Researcher: The target is a SnoaL-like domain-containing protein from leotiomyceta.

Target sequence: MVSADHIRAIFEPIARGDMASFWPHVEPDVDWTVKEFQQGTRPLSSTWAGPLHLVVQNIIVDGNQAAVELKAVDTTTKSGDPFPNEYTWVLGFNDNGKIATVRAYMDTDLVTRVIEKNS

Starting minibinder sequence: MKISVLAHSIAAQALSSKNLKDAKRKLGKELKKVERKLKKADREDVKEVLKMALDILKQIQETDSEDELDELKKQLYDLFFFAFVHMPGPANYN

Here is the predicted structure of the unmutated complex.
Amino acid sequence: MVSADHIRAIFEPIARGDMASFWPHVEPDVDWTVKEFQQGTRPLSSTWAGPLHLVVQNIIVDGNQAAVELKAVDTTTKSGDPFPNEYTWVLGFNDNGKIATVRAYMDTDLVTRVIEKNS
Amino acid sequence: MKISVLAHSIAAQALSSKNLKDAKRKLGKELKKVERKLKKADREDVKEVLKMALDILKQIQETDSEDELDELKKQLYDLFFFAFVHMPGPANYN
Repeated sequence: MVSADHIRAIFEPIARGDMASFWPHVEPDVDWTVKEFQQGTRPLSSTWAGPLHLVVQNIIVDGNQAAVELKAVDTTTKSGDPFPNEYTWVLGFNDNGKIATVRAYMDTDLVTRVIEKNS
Repeated sequence: MKISVLAHSIAAQALSSKNLKDAKRKLGKELKKVERKLKKADREDVKEVLKMALDILKQIQETDSEDELDELKKQLYDLFFFAFVHMPGPANYN
């Protein structure tokens, strides 16, 4: 059973760009699935300009599962445009309180338009 | 090897390294894993992430600055986080 406070603690470092503190909370063999979307160009290098700062907007917890709503803040593309993307991750936690599954949903239209502009 | 296992292994080795010499030893092993995975990778987005990781790992082997080492480690964490958040499909890439 997980708490909202536990989840906030996992995600707080991401808001300030500290990804190193996030990875220990994730199982090495995590089942992480990002929803499929149309990719005219998909290389991350075409859009990546710096750390992805994600801020928790909402948390819904049920047992060892949670839905976490996230928004990218202070994140820009290579072209210098804002990247205010929004996400919902459905998390599955194991008995050690680590993330073992992720089902990730996002604004795929925004992502696709940004990739096209910056490729 | 799944790219998620590789990414976690790289992060774990980077976090545990104590100094330049220790980091070069640990991450030199990870660099060879990235090279092998890149040779077998089929998806273009996976190849691109692995090429970027390889470039960062090579820079770690060449640096003599603890400050530059810390920055390069951060780039590795950021790269894999960005990739996992946005790369379509399951983390099981080939």

Modeller: All structures and binding outcomes here are computed predictions, not measurements.

Researcher: The first trial makes binder edits p.Ser4Lys and p.Leu15Gln. In helix 1, Ser4 hydrogen-bonds to target Pro28's backbone, and Leu15 rests against target Ala20 and Pro24. How would the pair change the interaction?

Modeller: It likely wouldn't change it, so the starting design remains the baseline. Lys4 bonds to target Trp32's backbone instead, and Gln15 adds a bond to Ala20's. Binder Val5 loses its backbone bond to Pro28, so gains and losses may cancel.

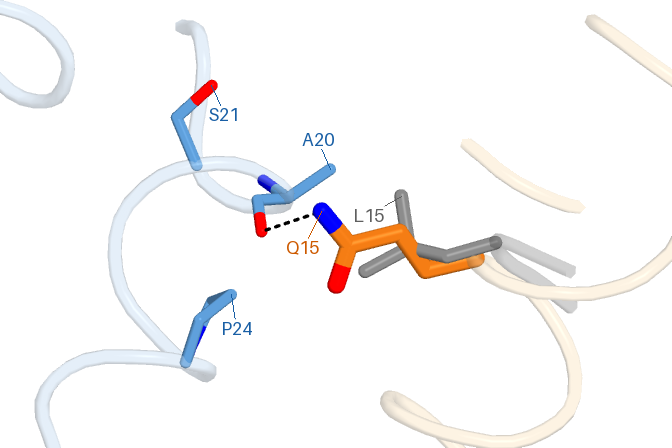
Binder edit p.Leu15Gln, with the old side chain gray, the new one orange, and target Ala20, Ser21 and Pro24 blue. These views use one predicted model apiece and draw its polar contacts as dashes; a bond that most other predictions lack is treated as absent in the text.

Researcher: Binder Asp45, in helix 3, only grazes target Arg42. What happens to binding in the p.Asp45Pro variant?

Modeller: It likely stays put, and the edit is dropped. Proline makes no lasting contact, and there was probably little to lose.

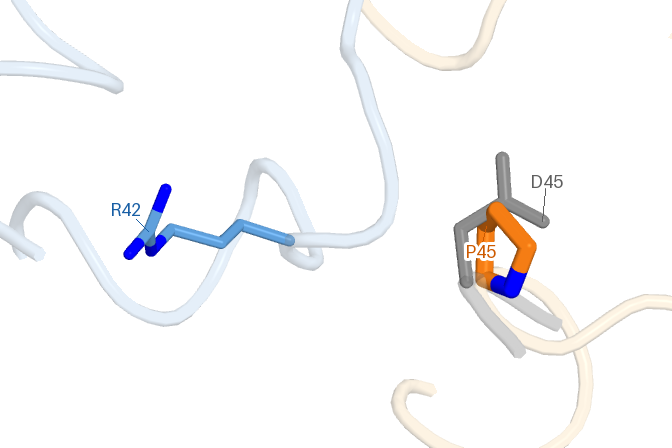
Edit p.Asp45Pro beside target Arg42.

Researcher: Binder Phe82, in helix 4, meets target Leu44, Trp48 and Leu52, while the binder's loop Gly89 bonds through its backbone to target Val34 and Glu36. Is p.Phe82Trp with p.Gly89Phe an upgrade over the baseline?

Modeller: No, it's a predicted sideways move, so neither stays. Trp82 also reaches target Thr47, Thr75 and Phe83, but Phe89 loses glycine's bonds. Extra packing may offset a loosened loop.

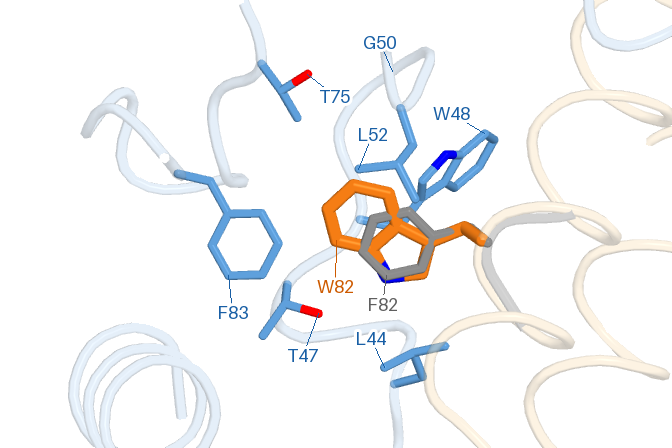
Edit p.Phe82Trp among target Leu44, Trp48, Leu52 and Phe83.

Researcher: Binder Ala11 and Phe84 both touch target Trp23, and Phe84 also contacts target Trp32. Would you expect p.Ala11Val with p.Phe84Tyr to destabilise the complex?

Modeller: No, the complex is likely stabilised, and this becomes the baseline. Both positions keep their partners, while Trp23 gains contact with binder Phe81 and a hydrogen bond with binder Tyr77's backbone. Slightly larger side chains may fit more snugly around that tryptophan, though neither edit can be credited alone.

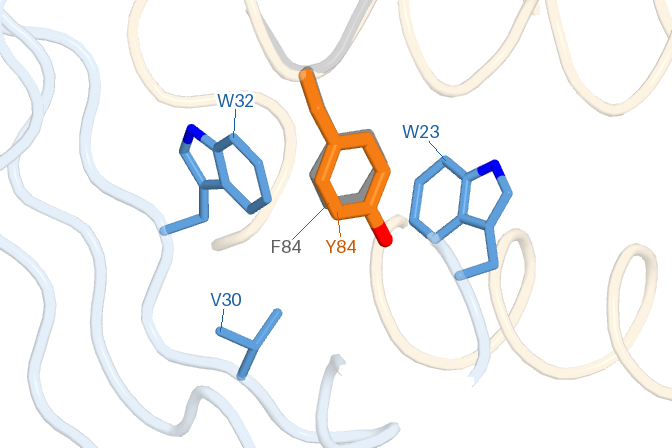
Edit p.Phe84Tyr with target Trp23, Val30 and Trp32.

Researcher: Binder Glu48 touches target Pro43 and hydrogen-bonds to target Ser45, and binder Pro88 lies against target Glu36 and Phe37. How would p.Glu48Ala with p.Pro88Ile change the interaction?

Modeller: They would be expected to weaken it, so both are discarded. Ala48 only brushes Ser45, and Ile88 has no stable partner. Losing the hydrogen bond, proline's hold on the loop's shape, or both could be responsible.

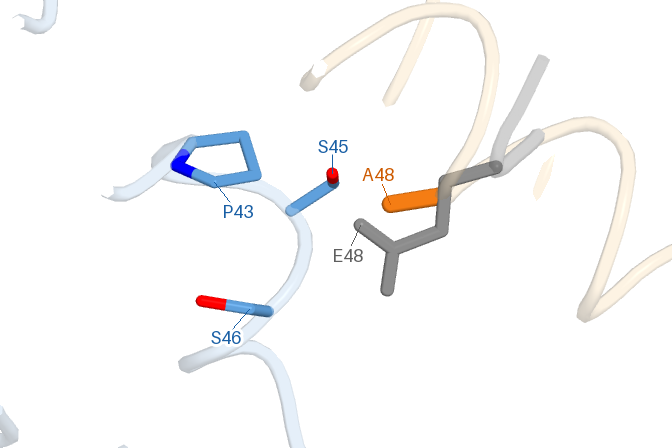
Edit p.Glu48Ala near target Pro43, Ser45 and Ser46.

Researcher: Binder Leu15 still meets target Ala20 and Pro24, and binder Glu48 meets target Pro43 and Ser45. What happens to binding with p.Leu15Arg and p.Glu48Pro?

Modeller: It likely goes down, and the baseline stands. Arg15 keeps leucine's partners and bonds to Ala20's backbone, while Pro48 retains only Pro43. Proline may also strain helix 3, but this trial doesn't separate the edits.

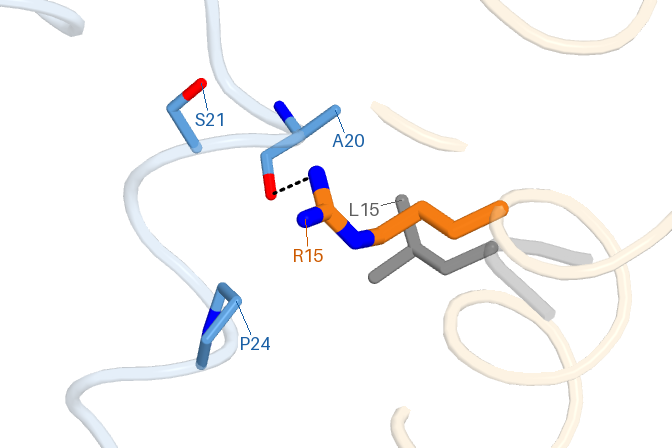
Edit p.Leu15Arg beside target Ala20, Ser21 and Pro24.

Researcher: In the baseline, binder Val5 touches target Asp29, and binder Ala7 has no consistent contact. Is p.Val5Gln with p.Ala7Val an upgrade?

Modeller: Yes, it's a predicted upgrade, and both join the baseline. Gln5 forms a backbone-to-backbone hydrogen bond with target Pro28, and Val7 reaches target Trp23. That bond and more nonpolar cover for the ring plausibly seat helix 1 better.

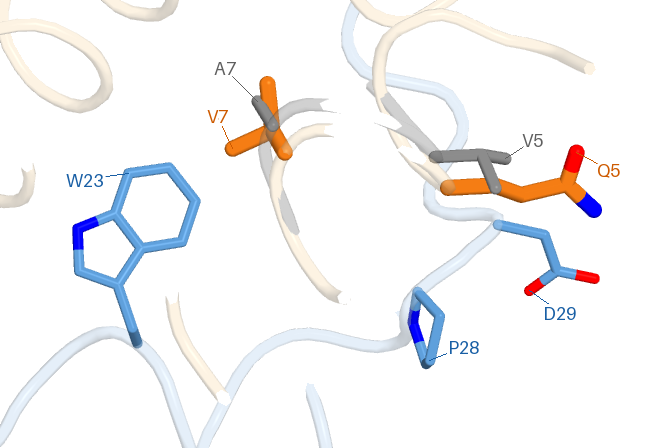
Edits p.Val5Gln and p.Ala7Val with target Trp23, Pro28 and Asp29.

Researcher: Binder Phe81 sits among target Ile14, Met19, Phe22, Trp23, Leu52, Leu54 and Trp89, while binder Gly89 now just skims target Trp32 and Val34. Would you expect p.Phe81Val with p.Gly89Met to destabilise the complex?

Modeller: Yes, it is likely greatly destabilised, so neither is kept. Val81 reaches only Met19, Phe22 and Trp23, and binder Met89 hardly engages the target. Valine probably leaves a hydrophobic pocket underfilled, although the loop edit may contribute.

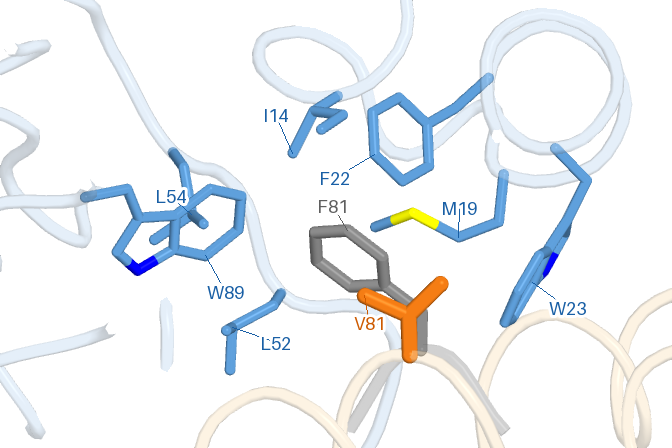
Edit p.Phe81Val among target Ile14, Met19, Phe22, Leu52, Leu54 and Trp89.

Researcher: How would p.Leu15Tyr alone change the interaction, given leucine's contact with target Ala20 and Pro24?

Modeller: It would likely weaken it, so leucine stays. Tyr15 keeps Ala20 but loses Pro24, and binder Tyr77 loses its backbone bond to target Trp23. A bulky, rigid ring may fit this spot poorly.

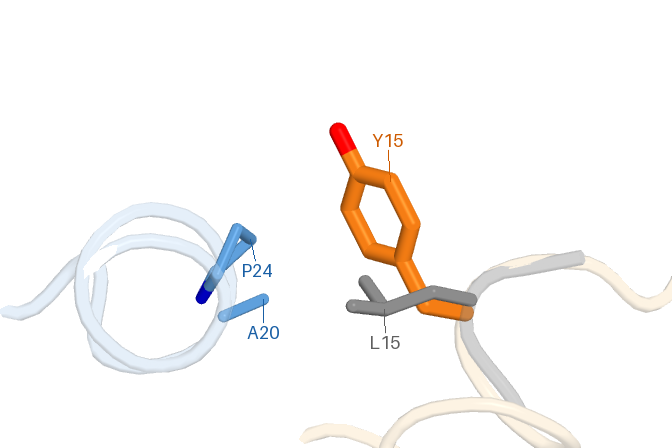
Edit p.Leu15Tyr beside target Ala20 and Pro24.

Researcher: Binder Asp78, in helix 4, has only glancing contact with target Gly17, Met19 and Pro51. What happens to binding in the p.Asp78Gly variant?

Modeller: It likely stays put, as does the baseline. Gly78 lightly brushes target Met19 and Trp48, and the result suggests the aspartate side chain contributes little.

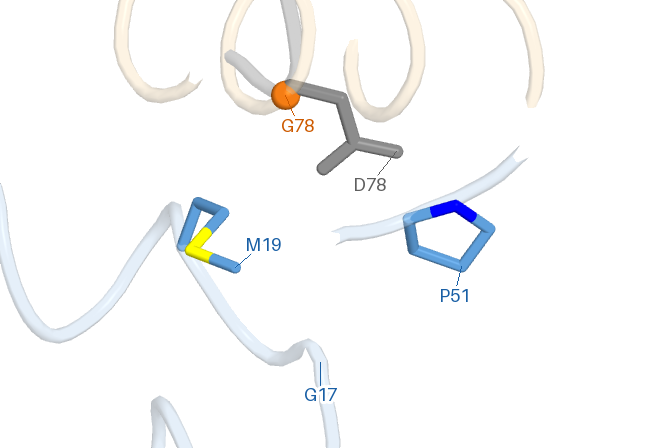
Edit p.Asp78Gly near target Gly17, Met19 and Pro51.

Researcher: Take that lightly engaged Asp78 together with binder Val7, which leans on target Trp23. Is p.Val7Tyr with p.Asp78Trp an upgrade over the baseline?

Modeller: No, it's a predicted downgrade, and both are dropped. Trp78 lies against target Met19, Trp48, Gly50 and Pro51, but Tyr7 loses Trp23, and binder Gln5 loses its bond to target Pro28. Unseating helix 1 may outweigh the new packing.

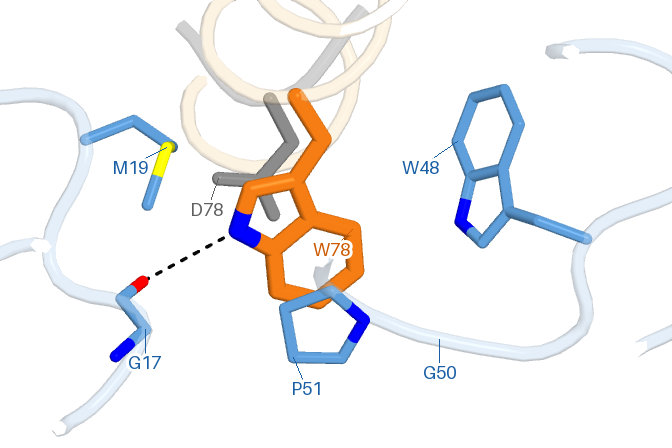
Edit p.Asp78Trp with target Met19, Trp48, Gly50 and Pro51.

Researcher: Binder His8 rests on target Val26 and Pro28. Would you expect p.His8Trp to destabilise the complex?

Modeller: Yes, it is likely destabilised, so histidine stays. Trp8 adds contact with target Trp23, but binder Val7 loses that partner, and binder Ser4 and Gln5 lose their bonds to Pro28. The larger ring seems to displace its neighbours.

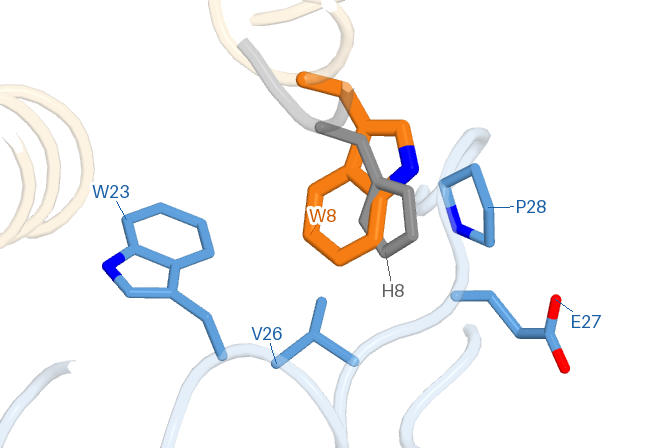
Edit p.His8Trp beside target Trp23, Val26 and Pro28.

Researcher: Binder Lys2, in a loop, grazes target Asp29 and Val30, and binder Lys74, in helix 4, grazes target Gly17 and Pro51. How would p.Lys2Thr with p.Lys74Arg change the interaction?

Modeller: They are predicted to weaken it and aren't carried forward. Neither new residue holds a contact, and hydrogen bonds vanish from binder Gln5 to target Pro28 and from binder Asn92 to target Asp31. The lysines' own faint contacts don't readily explain this.

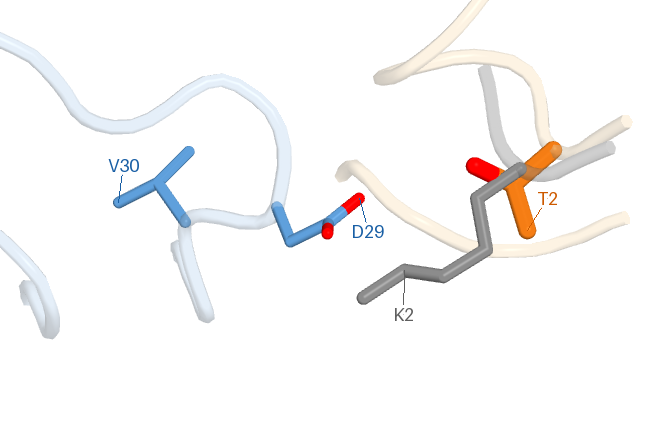
Edit p.Lys2Thr near target Asp29 and Val30.

Researcher: Binder Tyr77 covers target Met19 and Ala20, and its backbone bonds to target Trp23. What happens to binding in the p.Tyr77Ile variant?

Modeller: It likely goes down, so tyrosine stays. Ile77 keeps the packing but loses that bond, and binder Ser4 and Gln5 lose theirs to target Pro28. A beta-branched residue may shift how helix 4 sits.

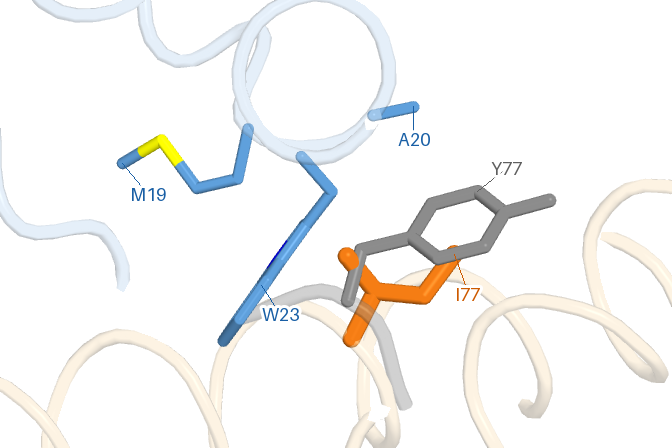
Edit p.Tyr77Ile with target Met19, Ala20 and Trp23.

Researcher: Back at binder Leu15, against target Ala20 and Pro24, is p.Leu15Arg by itself an upgrade?

Modeller: Yes, it's a predicted upgrade and becomes the baseline. Arg15 touches only Ala20, so its own contacts don't explain the gain. Helix 1 may settle better: binder Gln5 now packs against target Pro28, binder His8 bonds to target Trp23's backbone, and binder Val11 reaches Ala20, though helix 4 sheds some contacts. This points to p.Glu48Pro as the problem in the earlier pairing, albeit on a different baseline.

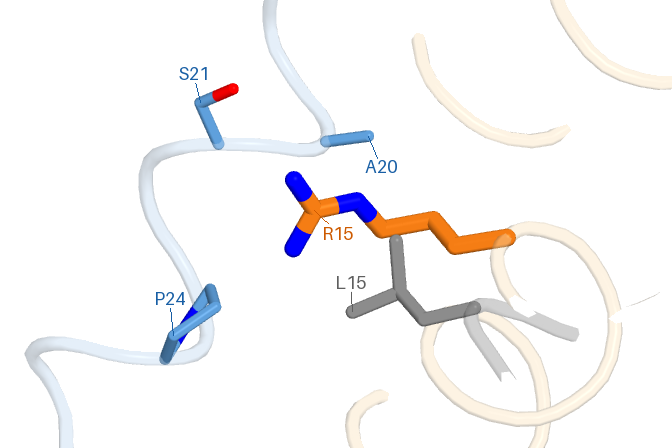
Edit p.Leu15Arg with target Ala20, Ser21 and Pro24.

Researcher: With binder Arg15 on target Ala20, and binder Lys74 skimming target Gly17 and Pro51, would you expect p.Arg15Asn with p.Lys74Ser to destabilise the complex?

Modeller: Yes, it is likely destabilised by a wide margin, so the baseline holds. Asn15 bonds to Ala20's backbone, but neither it nor binder Val11 packs there now, and Ser74 finds no partner. Shorter side chains or lost positive charge could matter, and either edit may be responsible.

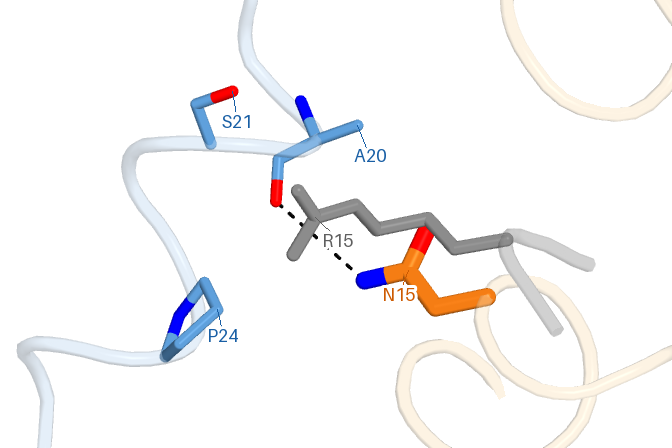
Edit p.Arg15Asn beside target Ala20, Ser21 and Pro24.

Researcher: Which design is best overall?

Modeller: The one carrying p.Val5Gln, p.Ala7Val, p.Ala11Val, p.Leu15Arg and p.Phe84Tyr. It is predicted to bind far better than the start, with a confidently modelled interface.

Final sequence: MKISQLVHSIVAQARSSKNLKDAKRKLGKELKKVERKLKKADREDVKEVLKMALDILKQIQETDSEDELDELKKQLYDLFFFAYVHMPGPANYN

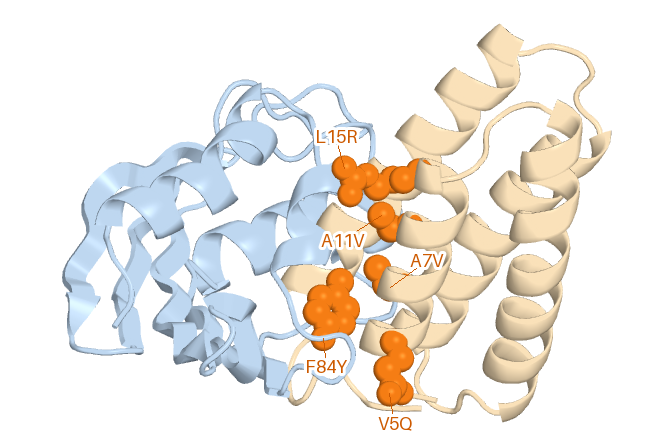
The final complex, with the target pale blue, the binder pale orange and side chains that differ from the start as orange spheres.

Researcher: What does this target want from a binder?

Modeller: The predictions favor an aromatic face on binder helix 4: Phe81 in the pocket around target Phe22 and Leu52, Phe82 against target Leu44 and Trp48, Tyr84 against target Trp23 and Trp32, and tyrosine over isoleucine at 77. Binder His86 hydrogen-bonds to target Tyr87, though no trial tests it.

On binder helix 1, they favor compact nonpolar residues at 7 and 11 around target Trp23, Gln5 and His8 beside target Pro28, and long, flexible arginine at 15. They also favor keeping binder Glu48, Pro88 and Gly89, although many of these preferences rest on paired edits.

They disfavor large rings at binder positions 8 and 15 and, less certainly, a ring at 7, a small residue at 81, proline at 48, or replacing the lysines at 2 and 74. Added bulk brings no predicted gain here when it costs existing backbone hydrogen bonds to the target.